# Nanobody mutations against a polyketide cyclase / dehydrase and lipid transport protein

Target, the polyketide cyclase / dehydrase and lipid transport protein from Pseudomonadota: MFKWTHSEEINTEASAEQVWAMWEDAATWPCWDHELEWVELLGAFKTGTLGQMKPKKGPKVIFTLDKVIKDVCFSNYAKLPFTRMTFDHEYISSKKSGSSNNKIRHTVTMFGILSPLFGMIIGSKIRLHLRDAMIEMNRRALTENKTIP

Starting nanobody, numbered sequentially like the target: QVQLQESGGGLVAAGGSLRLSCAASGNVSSISETGWYRQAPGKERELVASILSNGRTSYADSVKGRFTISRDNAKNTVYLAMASLKPEDTAVYYCAAYILTIYEDEDDKIVVYQYWGQGTQVTVSS

The predicted pose of the binder on its target:
């Protein structure tokens, strides 16, 4: 098995639009994902747009946005040596109108011959911090109107 | 700066066992991952087993439960123990080593160096 994957899911009272506002403002991702130093998107938040991000620990990552569907989901993918990394972000609405059963899911997948190695190096940090970042993003979606510059 | 030499291949009857060896020389302390690959005639080379510097192992589904990868640090040698061999396991088996380097000068770039052995033939007959 030459695939590494980790997924976290949290319940949310935030609307799809509130969560989208947090996702689409990529320069502000470090405000709720404290493992990031900075993020720069090189264009509009749409499929095909390139971006760069710098973790506080580790190398700069160049990524491409994919599967961008407003208020629903998006992914971004990056190439590592012999390994492809994908971050999937989903807002999962309840079928029951007005329900508080809405969920946010973030999934990181690494596929390739060095995915075990990057799972050890990068994946361990993701397991430790991904859920906390999602909780903070959700808190900000409910209480803040992106007052961060 | 890593040389790899495979050995232990040969002809074996179906149901039999072999142990392949991959002896490493050169900058062996920097190896992050070592893997065993195989290539059957007309097929693409495929990774069948790998071992990390911390000892964690991974296997392709086609060999899980039959093959075991291990390492002897004193001899700088990685082994592939193959049991319950099938004709479908017939291939040239290659060892590869990977050295991951992070350059911390500007952007903390990741570079991976890959080194290959020459291969050893395994033939499984009925």
């Amino acid at each position: 098995m030459f695939k590494w994957t980790h997924s976290e899911e949290i319940n949310t009272e935030a609307s799809a639009e509130q969560v989208w506002a947090m996702w689409e403002d990529a320069a502000t991702w470090p405000c709720w994902d404290h493992e990031l130093e900075w993020v720069e998107l090189l264009g509009a938040f749409k499929t095909g747009t390139l971006g760069q991000m710098k973790p506080k620990k580790g190398p700069k990552v160049i990524f491409t946005l994919d599967k961008v569907i407003k208020d629903v989901c998006f992914s971004n993918y990056a190439k590592l040596p012999f390994t492809r990394m994908t971050f999937d972000h989903e807002y999962i609405s309840s079928k029951k109108s007005g329900s508080s059963n809405n969920k946010i899911r973030h999934t990181v997948t690494m596929f390739g011959i060095l995915s075990p190695l990057f799972g050890m190096i990068i994946g361990s940090k993701i397991r430790l911090h991904l859920r906390d970042a999602m909780i903070e993003m959700n808190r900000r979606a409910l209480t803040e109107n992106k007052t961060i510059p | 700066q890593v040389q790899l030499q495979e050995s232990g291949g040969g002809l074996v009857a179906a149901g039999g066992s072999l142990r392949l060896s991959c002896a490493a020389s050169g900058n062996v302390s920097s190896i992050s991952e070592t893997g065993w690959y195989r290539q059957a005639p007309g097929k693409e080379r495929e990774l069948v087993a790998s071992i990390l510097s911390n000892g964690r192992t991974s296997y392709a589904d086609s060999v899980k439960g039959r093959f075991t990868i291990s390492r002897d640090n004193a001899k700088n040698t990685v082994y592939l123990a193959m049991a319950s061999l099938k004709p479908e396991d017939t291939a040239v088996y290659y060892c590869a080593a990977y050295i991951l380097t992070i350059y911390e000068d500007e952007d903390d770039k990741i570079v991976v160096y890959q080194y290959w052995g020459q291969g050893t033939q395994v033939t499984v007959s009925s």

All structures and binding effects here were predicted by building and scoring models, not measured.

## S50K + Y98Q

In the starting nanobody, Ser50 of CDR2 grazed target Phe2 and Pro116, while Tyr98 of CDR3 rested against target Phe82, Ile113 and Leu114. The modelled interface deteriorated sharply, and the starting design remained the lead. No reliable pose emerged. A charge and a polar amide probably suited these nonpolar surfaces poorly.

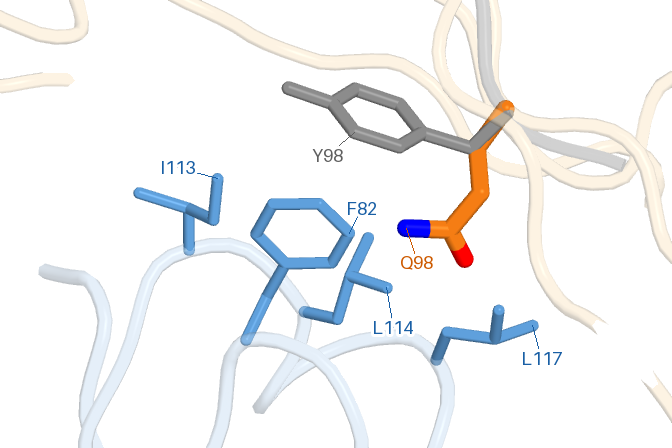
Y98Q overlaid on the lead's pose near target Phe82, Ile113, Leu114 and Leu117, with the old side chain gray, the new one orange and target residues blue. Each close-up shows one of several predicted models, with close polar atoms joined by dashes; the text counts only contacts that most of the models share.

## L52N + Y59F + Y98Q

In CDR2, Leu52 lay against target Pro116, Leu117 and Met120, and Tyr59 brushed target Met1 and Phe2. Tyr98 was again replaced. The variant was far inferior by the score and could not be placed confidently. Putting amides at two hydrophobic contacts was the likeliest cause.

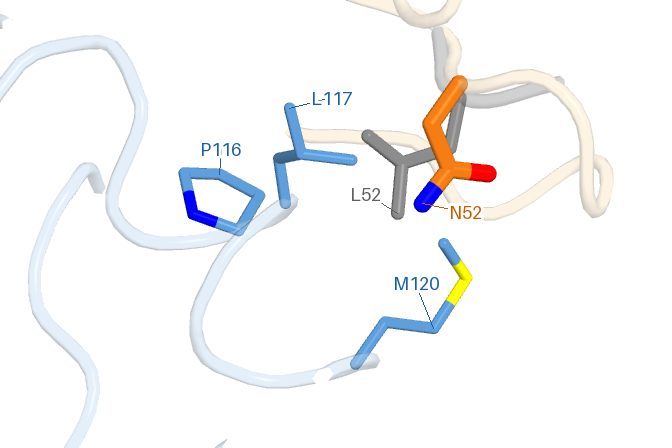
L52N overlaid on the lead's pose near target Pro116, Leu117 and Met120.

## E33K + L52D + I110S

Besides Leu52, this variant changed Glu33 of CDR1, which touched target Leu114, and Ile110 of CDR3, which met target Pro59, Pro81 and Phe118. It was predicted to be severely damaging, and its pose was uncertain. Aspartate and serine would be poor substitutes for branched hydrocarbons against prolines and other nonpolar residues.

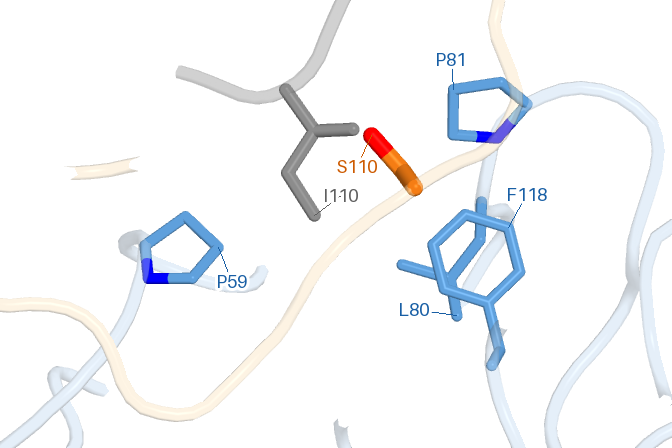
I110S overlaid on the lead's pose near target Pro59, Leu80, Pro81 and Phe118.

## N54L + Y98F + D108N

Asn54 of CDR2 contacted target Met120, and Tyr98 sat by target Phe82, Ile113 and Leu114. Asp108 of CDR3 touched target Pro59 and formed a salt bridge with target Lys54. The modelled interface deteriorated greatly, leaving no dependable pose. Neutralizing Asp108 may have mattered, although the other mutations could have contributed.

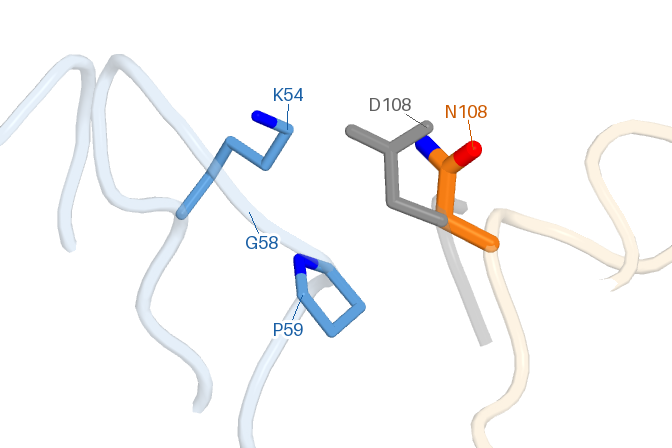
D108N with target Lys54, Gly58 and Pro59.

## Y98G + D108L

This pair removed Tyr98's ring from the target's hydrophobic surface and replaced Asp108, the partner of target Lys54. It was much inferior by the score, again without a credible pose. Glycine offers no side chain for packing and leucine cannot pair with a charge, so either loss was a plausible cause.

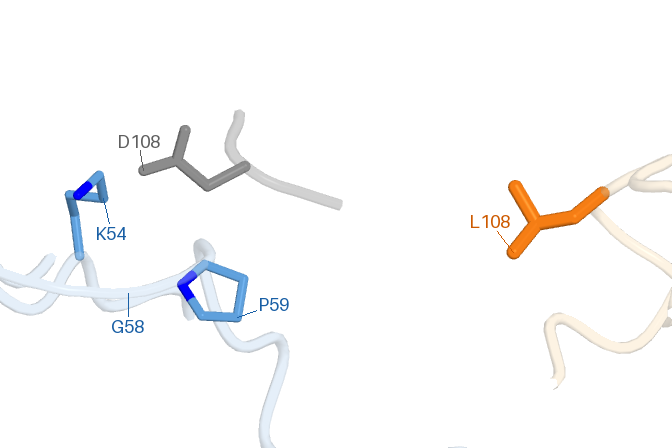
D108L overlaid on the lead's pose near target Lys54, Gly58 and Pro59.

## S58L + D107I + D108A

Ser58 of CDR2 touched target Phe2, and Asp107 of CDR3 lightly met target Lys60, next to the salt-bridging Asp108. The combination was predicted to be highly damaging. Leu58 added target Pro116 to its contacts, but Ile107 found no steady partner, Ala108 kept only target Pro59, and framework Leu47 lost target Ile113. Removing two acids near target lysines may have outweighed the extra packing.

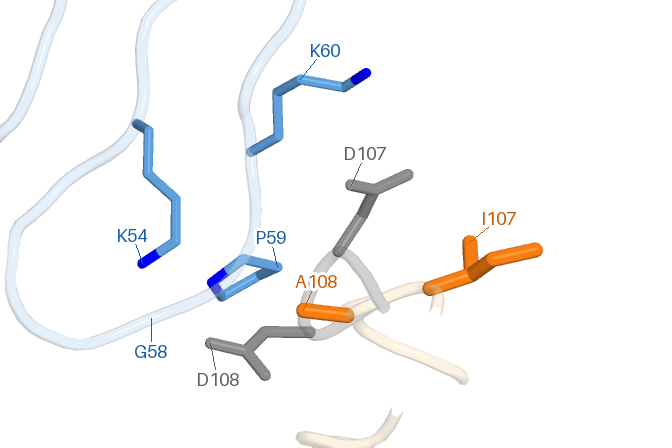
D108A and D107I with target Lys54, Gly58, Pro59 and Lys60.

## E33W + K109R + V112A

Glu33 bordered target Leu114. In CDR3, Lys109 skimmed target Pro59, and Val112 nestled against target Pro81, Phe82 and Leu114. The variant was inferior by the score and adopted a different pose. Trp33 had no steady contact, and Arg109 touched target Ser7 close to the like-charged target Arg105. Ala112 met target Ile10 and made backbone hydrogen bonds with target Glu9 and Asn11. A smaller residue at 112 or a bulky one at 33 may have unsettled the original fit.

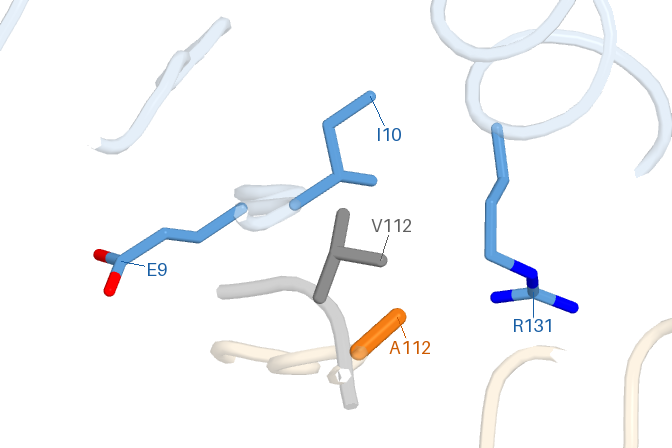
V112A, with the old binder overlaid on the new pose, near target Glu9, Ile10 and Arg131.

## L100D + D108L

Leu100 of CDR3 leaned on target Leu117 and Phe118, while Asp108 paired with target Lys54. The modelled interface deteriorated steeply, and no pose was trustworthy. The pair probably mismatched both sites, putting charge against hydrocarbon and hydrocarbon against charge.

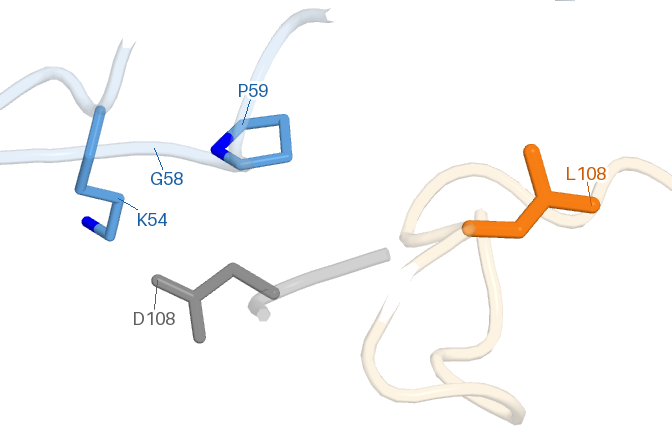
D108L overlaid on the lead's pose near target Lys54, Gly58 and Pro59.

## S32N + L52I

Ser32 of CDR1 touched target Leu117, and Leu52 covered target Pro116, Leu117 and Met120. The modelled interface improved, and this variant became the current lead. Both new residues kept the same partners, so the contacts did not explain the gain. Isoleucine did preserve the nonpolar character that asparagine and aspartate had removed.

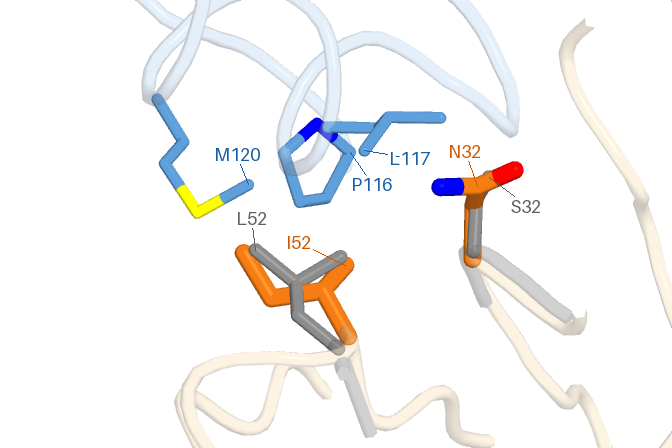
L52I and S32N with target Pro116, Leu117 and Met120.

## I52W + D108S + V112M

These mutations altered Ile52 on the target's Pro116–Met120 stretch, Asp108 at target Lys54, and Val112 by target Pro81, Phe82 and Leu114. They were predicted to be very damaging and gave no convincing pose. The larger side chains may have crowded their sites, and serine could not supply Asp108's charge.

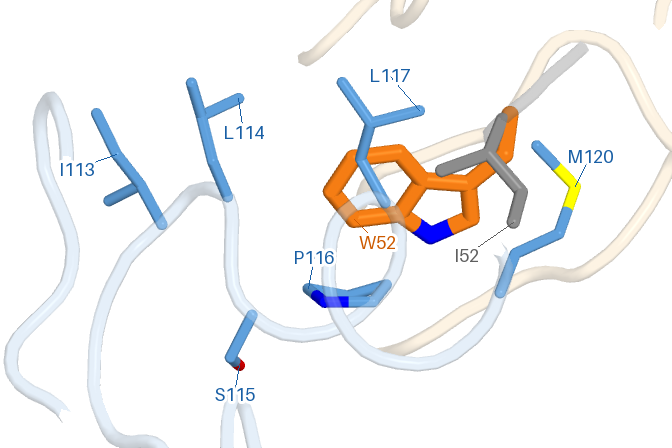
I52W overlaid on the lead's pose near target Ile113 through Leu117 and Met120.

## E33M + S53F + Y103F

Glu33 sat against target Leu114, Ser53 of CDR2 only grazed target Met120, and Tyr103 of CDR3 had no steady contact. Superior by the score, this variant became the current lead. Met33 reached target Ile113 as well as Leu114, and Phe53 covered target Leu117 and Met120. Phe103 remained unengaged, and the binder's Leu100 lost target Leu117. Broader hydrophobic coverage probably helped, though no mutation was tested alone.

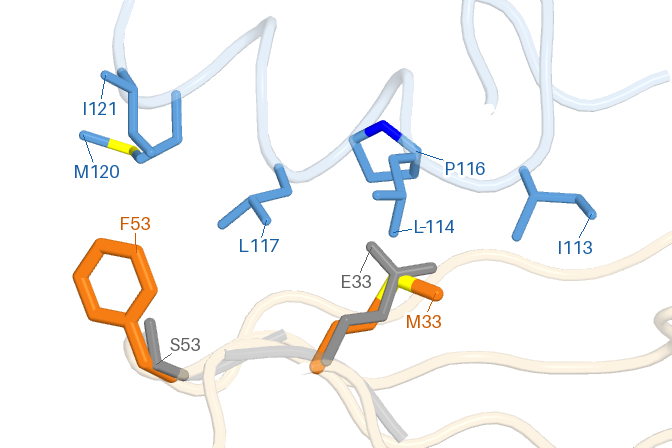
E33M and S53F with target Ile113, Leu114, Pro116, Leu117, Met120 and Ile121.

## S50W + Y59M + L100F

Ser50 lightly touched target Phe2 and Pro116, Tyr59 brushed target Phe2, and Leu100 contacted target Phe118. The modelled interface deteriorated markedly. Trp50 pressed on both of serine's neighbours and Phe100 added target Ile121, while Met59 had no steady partner. Elsewhere, Met33 lost target Ile113, Ile52 lost target Leu117, and Tyr98 lost target Phe82. The larger rings may have pushed established contacts apart.

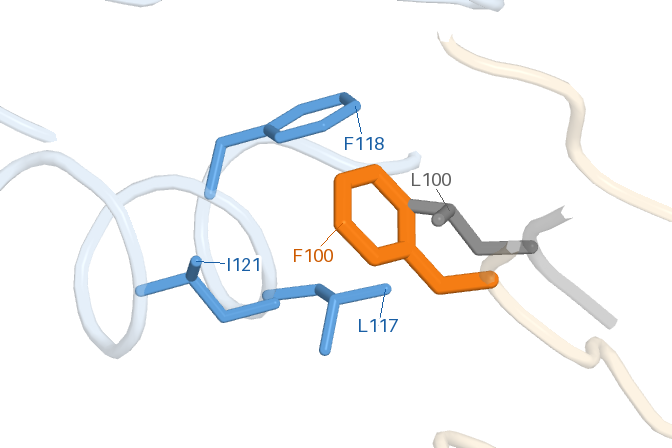
L100F with target Leu117, Phe118 and Ile121.

## N54Y + V112H

Asn54 adjoined target Met120, and Val112 filled the space by target Pro81, Phe82 and Leu114. The variant was far inferior by the score, with no reliable placement. Histidine's polar ring may have fitted valine's site badly, though Tyr54 could have shared the blame.

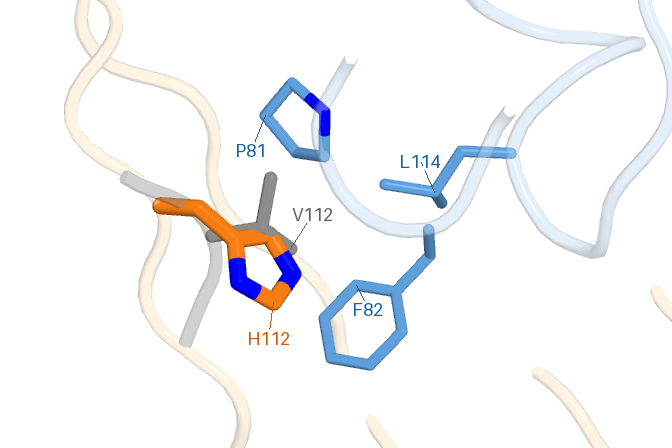
V112H with target Pro81, Phe82 and Leu114.

## T34V + E106G + Q114A

Thr34 of CDR1 and Glu106 of CDR3 had no steady contacts, while Gln114 of CDR3 touched target Phe82. The mutations were predicted to be tolerated, with about the same score, and were not carried forward. None of the new residues engaged the target steadily. Ile102 gained target Pro59, and Asp108 gained packing and a backbone hydrogen bond with target Lys60. Met33 lost target Ile113 and Tyr98 lost target Phe82, perhaps cancelling those gains.

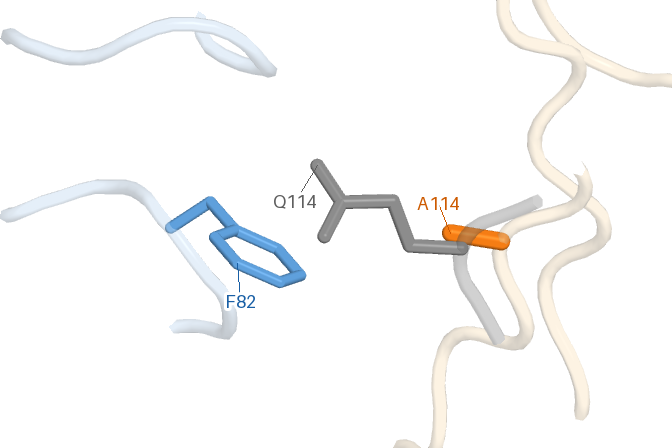
Q114A with target Phe82.

## E106G + K109R + Y113T

In the current lead, none of the CDR3 residues Glu106, Lys109 and Tyr113 touched the target steadily. Replacing them was predicted to be advantageous, and this variant took over as lead. Arg109 just reached target Pro59, while Gly106 and Thr113 stayed unengaged. However, Ile102 gained target Pro59, and Glu104 touched target Gly58 and formed a salt bridge with target Lys54. Gln114 lost its packing on target Phe82. The benefit probably came indirectly from a resettled loop, but E106G had also appeared in the preceding neutral variant and could not be credited alone.

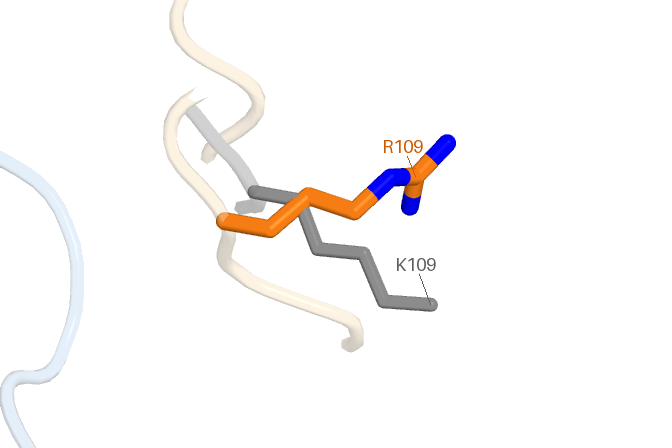
K109R, with no target residue close enough to be drawn.

## S50M + N54Y + Q114I

Ser50 skimmed target Phe2 and Pro116, Asn54 touched target Met120, and Gln114 faintly met target Phe82. The modelled interface deteriorated, so the lead was retained. Each new residue packed against its predecessor's neighbours, and Leu100 regained target Leu117. However, Ile52 lost target Pro116, Phe53 lost target Met120, and framework Ala60 lost target Phe2. Extra bulk in CDR2 may have displaced more useful packing.

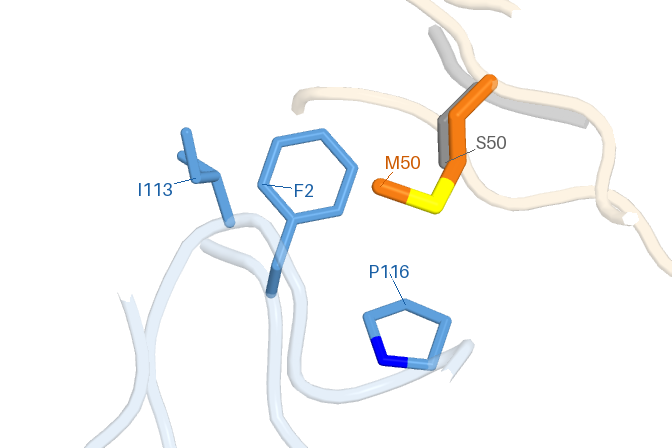
S50M with target Phe2, Ile113 and Pro116.

## Final design

The best design carried S32N + E33M + L52I + S53F + Y103F + E106G + K109R + Y113T. It was far superior to the start by the score, and its interface was predicted with confidence.

Final sequence: QVQLQESGGGLVAAGGSLRLSCAASGNVSSINMTGWYRQAPGKERELVASIIFNGRTSYADSVKGRFTISRDNAKNTVYLAMASLKPEDTAVYYCAAYILTIFEDGDDRIVVTQYWGQGTQVTVSS

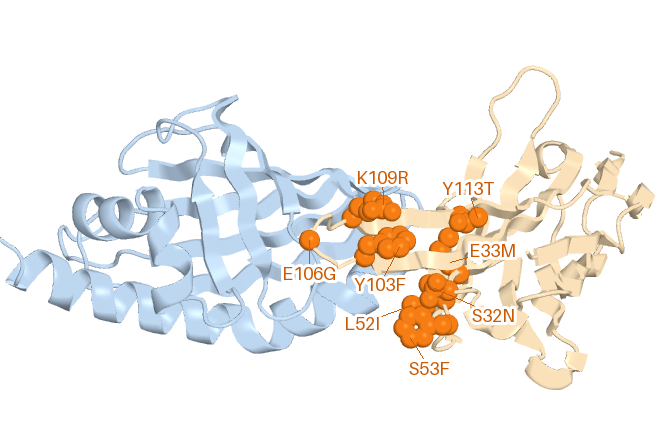
The whole final complex, with the target pale blue, the binder pale orange and side chains that differ from the start shown as orange spheres.

## What the predictions favored

The predictions favored closely fitted nonpolar side chains on a largely hydrophobic site. The binder's Ile52 and Phe53, flanked by Asn32 and Asn54, covered target Pro116, Leu117 and Met120. Met33 and Tyr98 met target Leu114, and Leu100 met target Phe118. Branched Ile110 and Val112 together spanned target Pro59, Pro81, Phe82, Leu114 and Phe118. Framework Tyr37 and Leu47 held target Ile113, while Leu47, Ser58 and Ala60 met target Phe2.

At the polar edge, acidic CDR3 residues were favored. Glu104 paired with target Lys54 and hydrogen-bonded to the backbone of target Gly58, while Asp108 bonded to the backbone of target Lys60.

Because mutations came in groups, the cautions are inferences. The predictions argued against polar or oversized residues at binder positions 52 and 100, serine at 110, enlarging Ser50 or Asn54, and replacing Tyr98, Asp108 or Val112. They favored added hydrophobic contact only where the existing packing largely survived.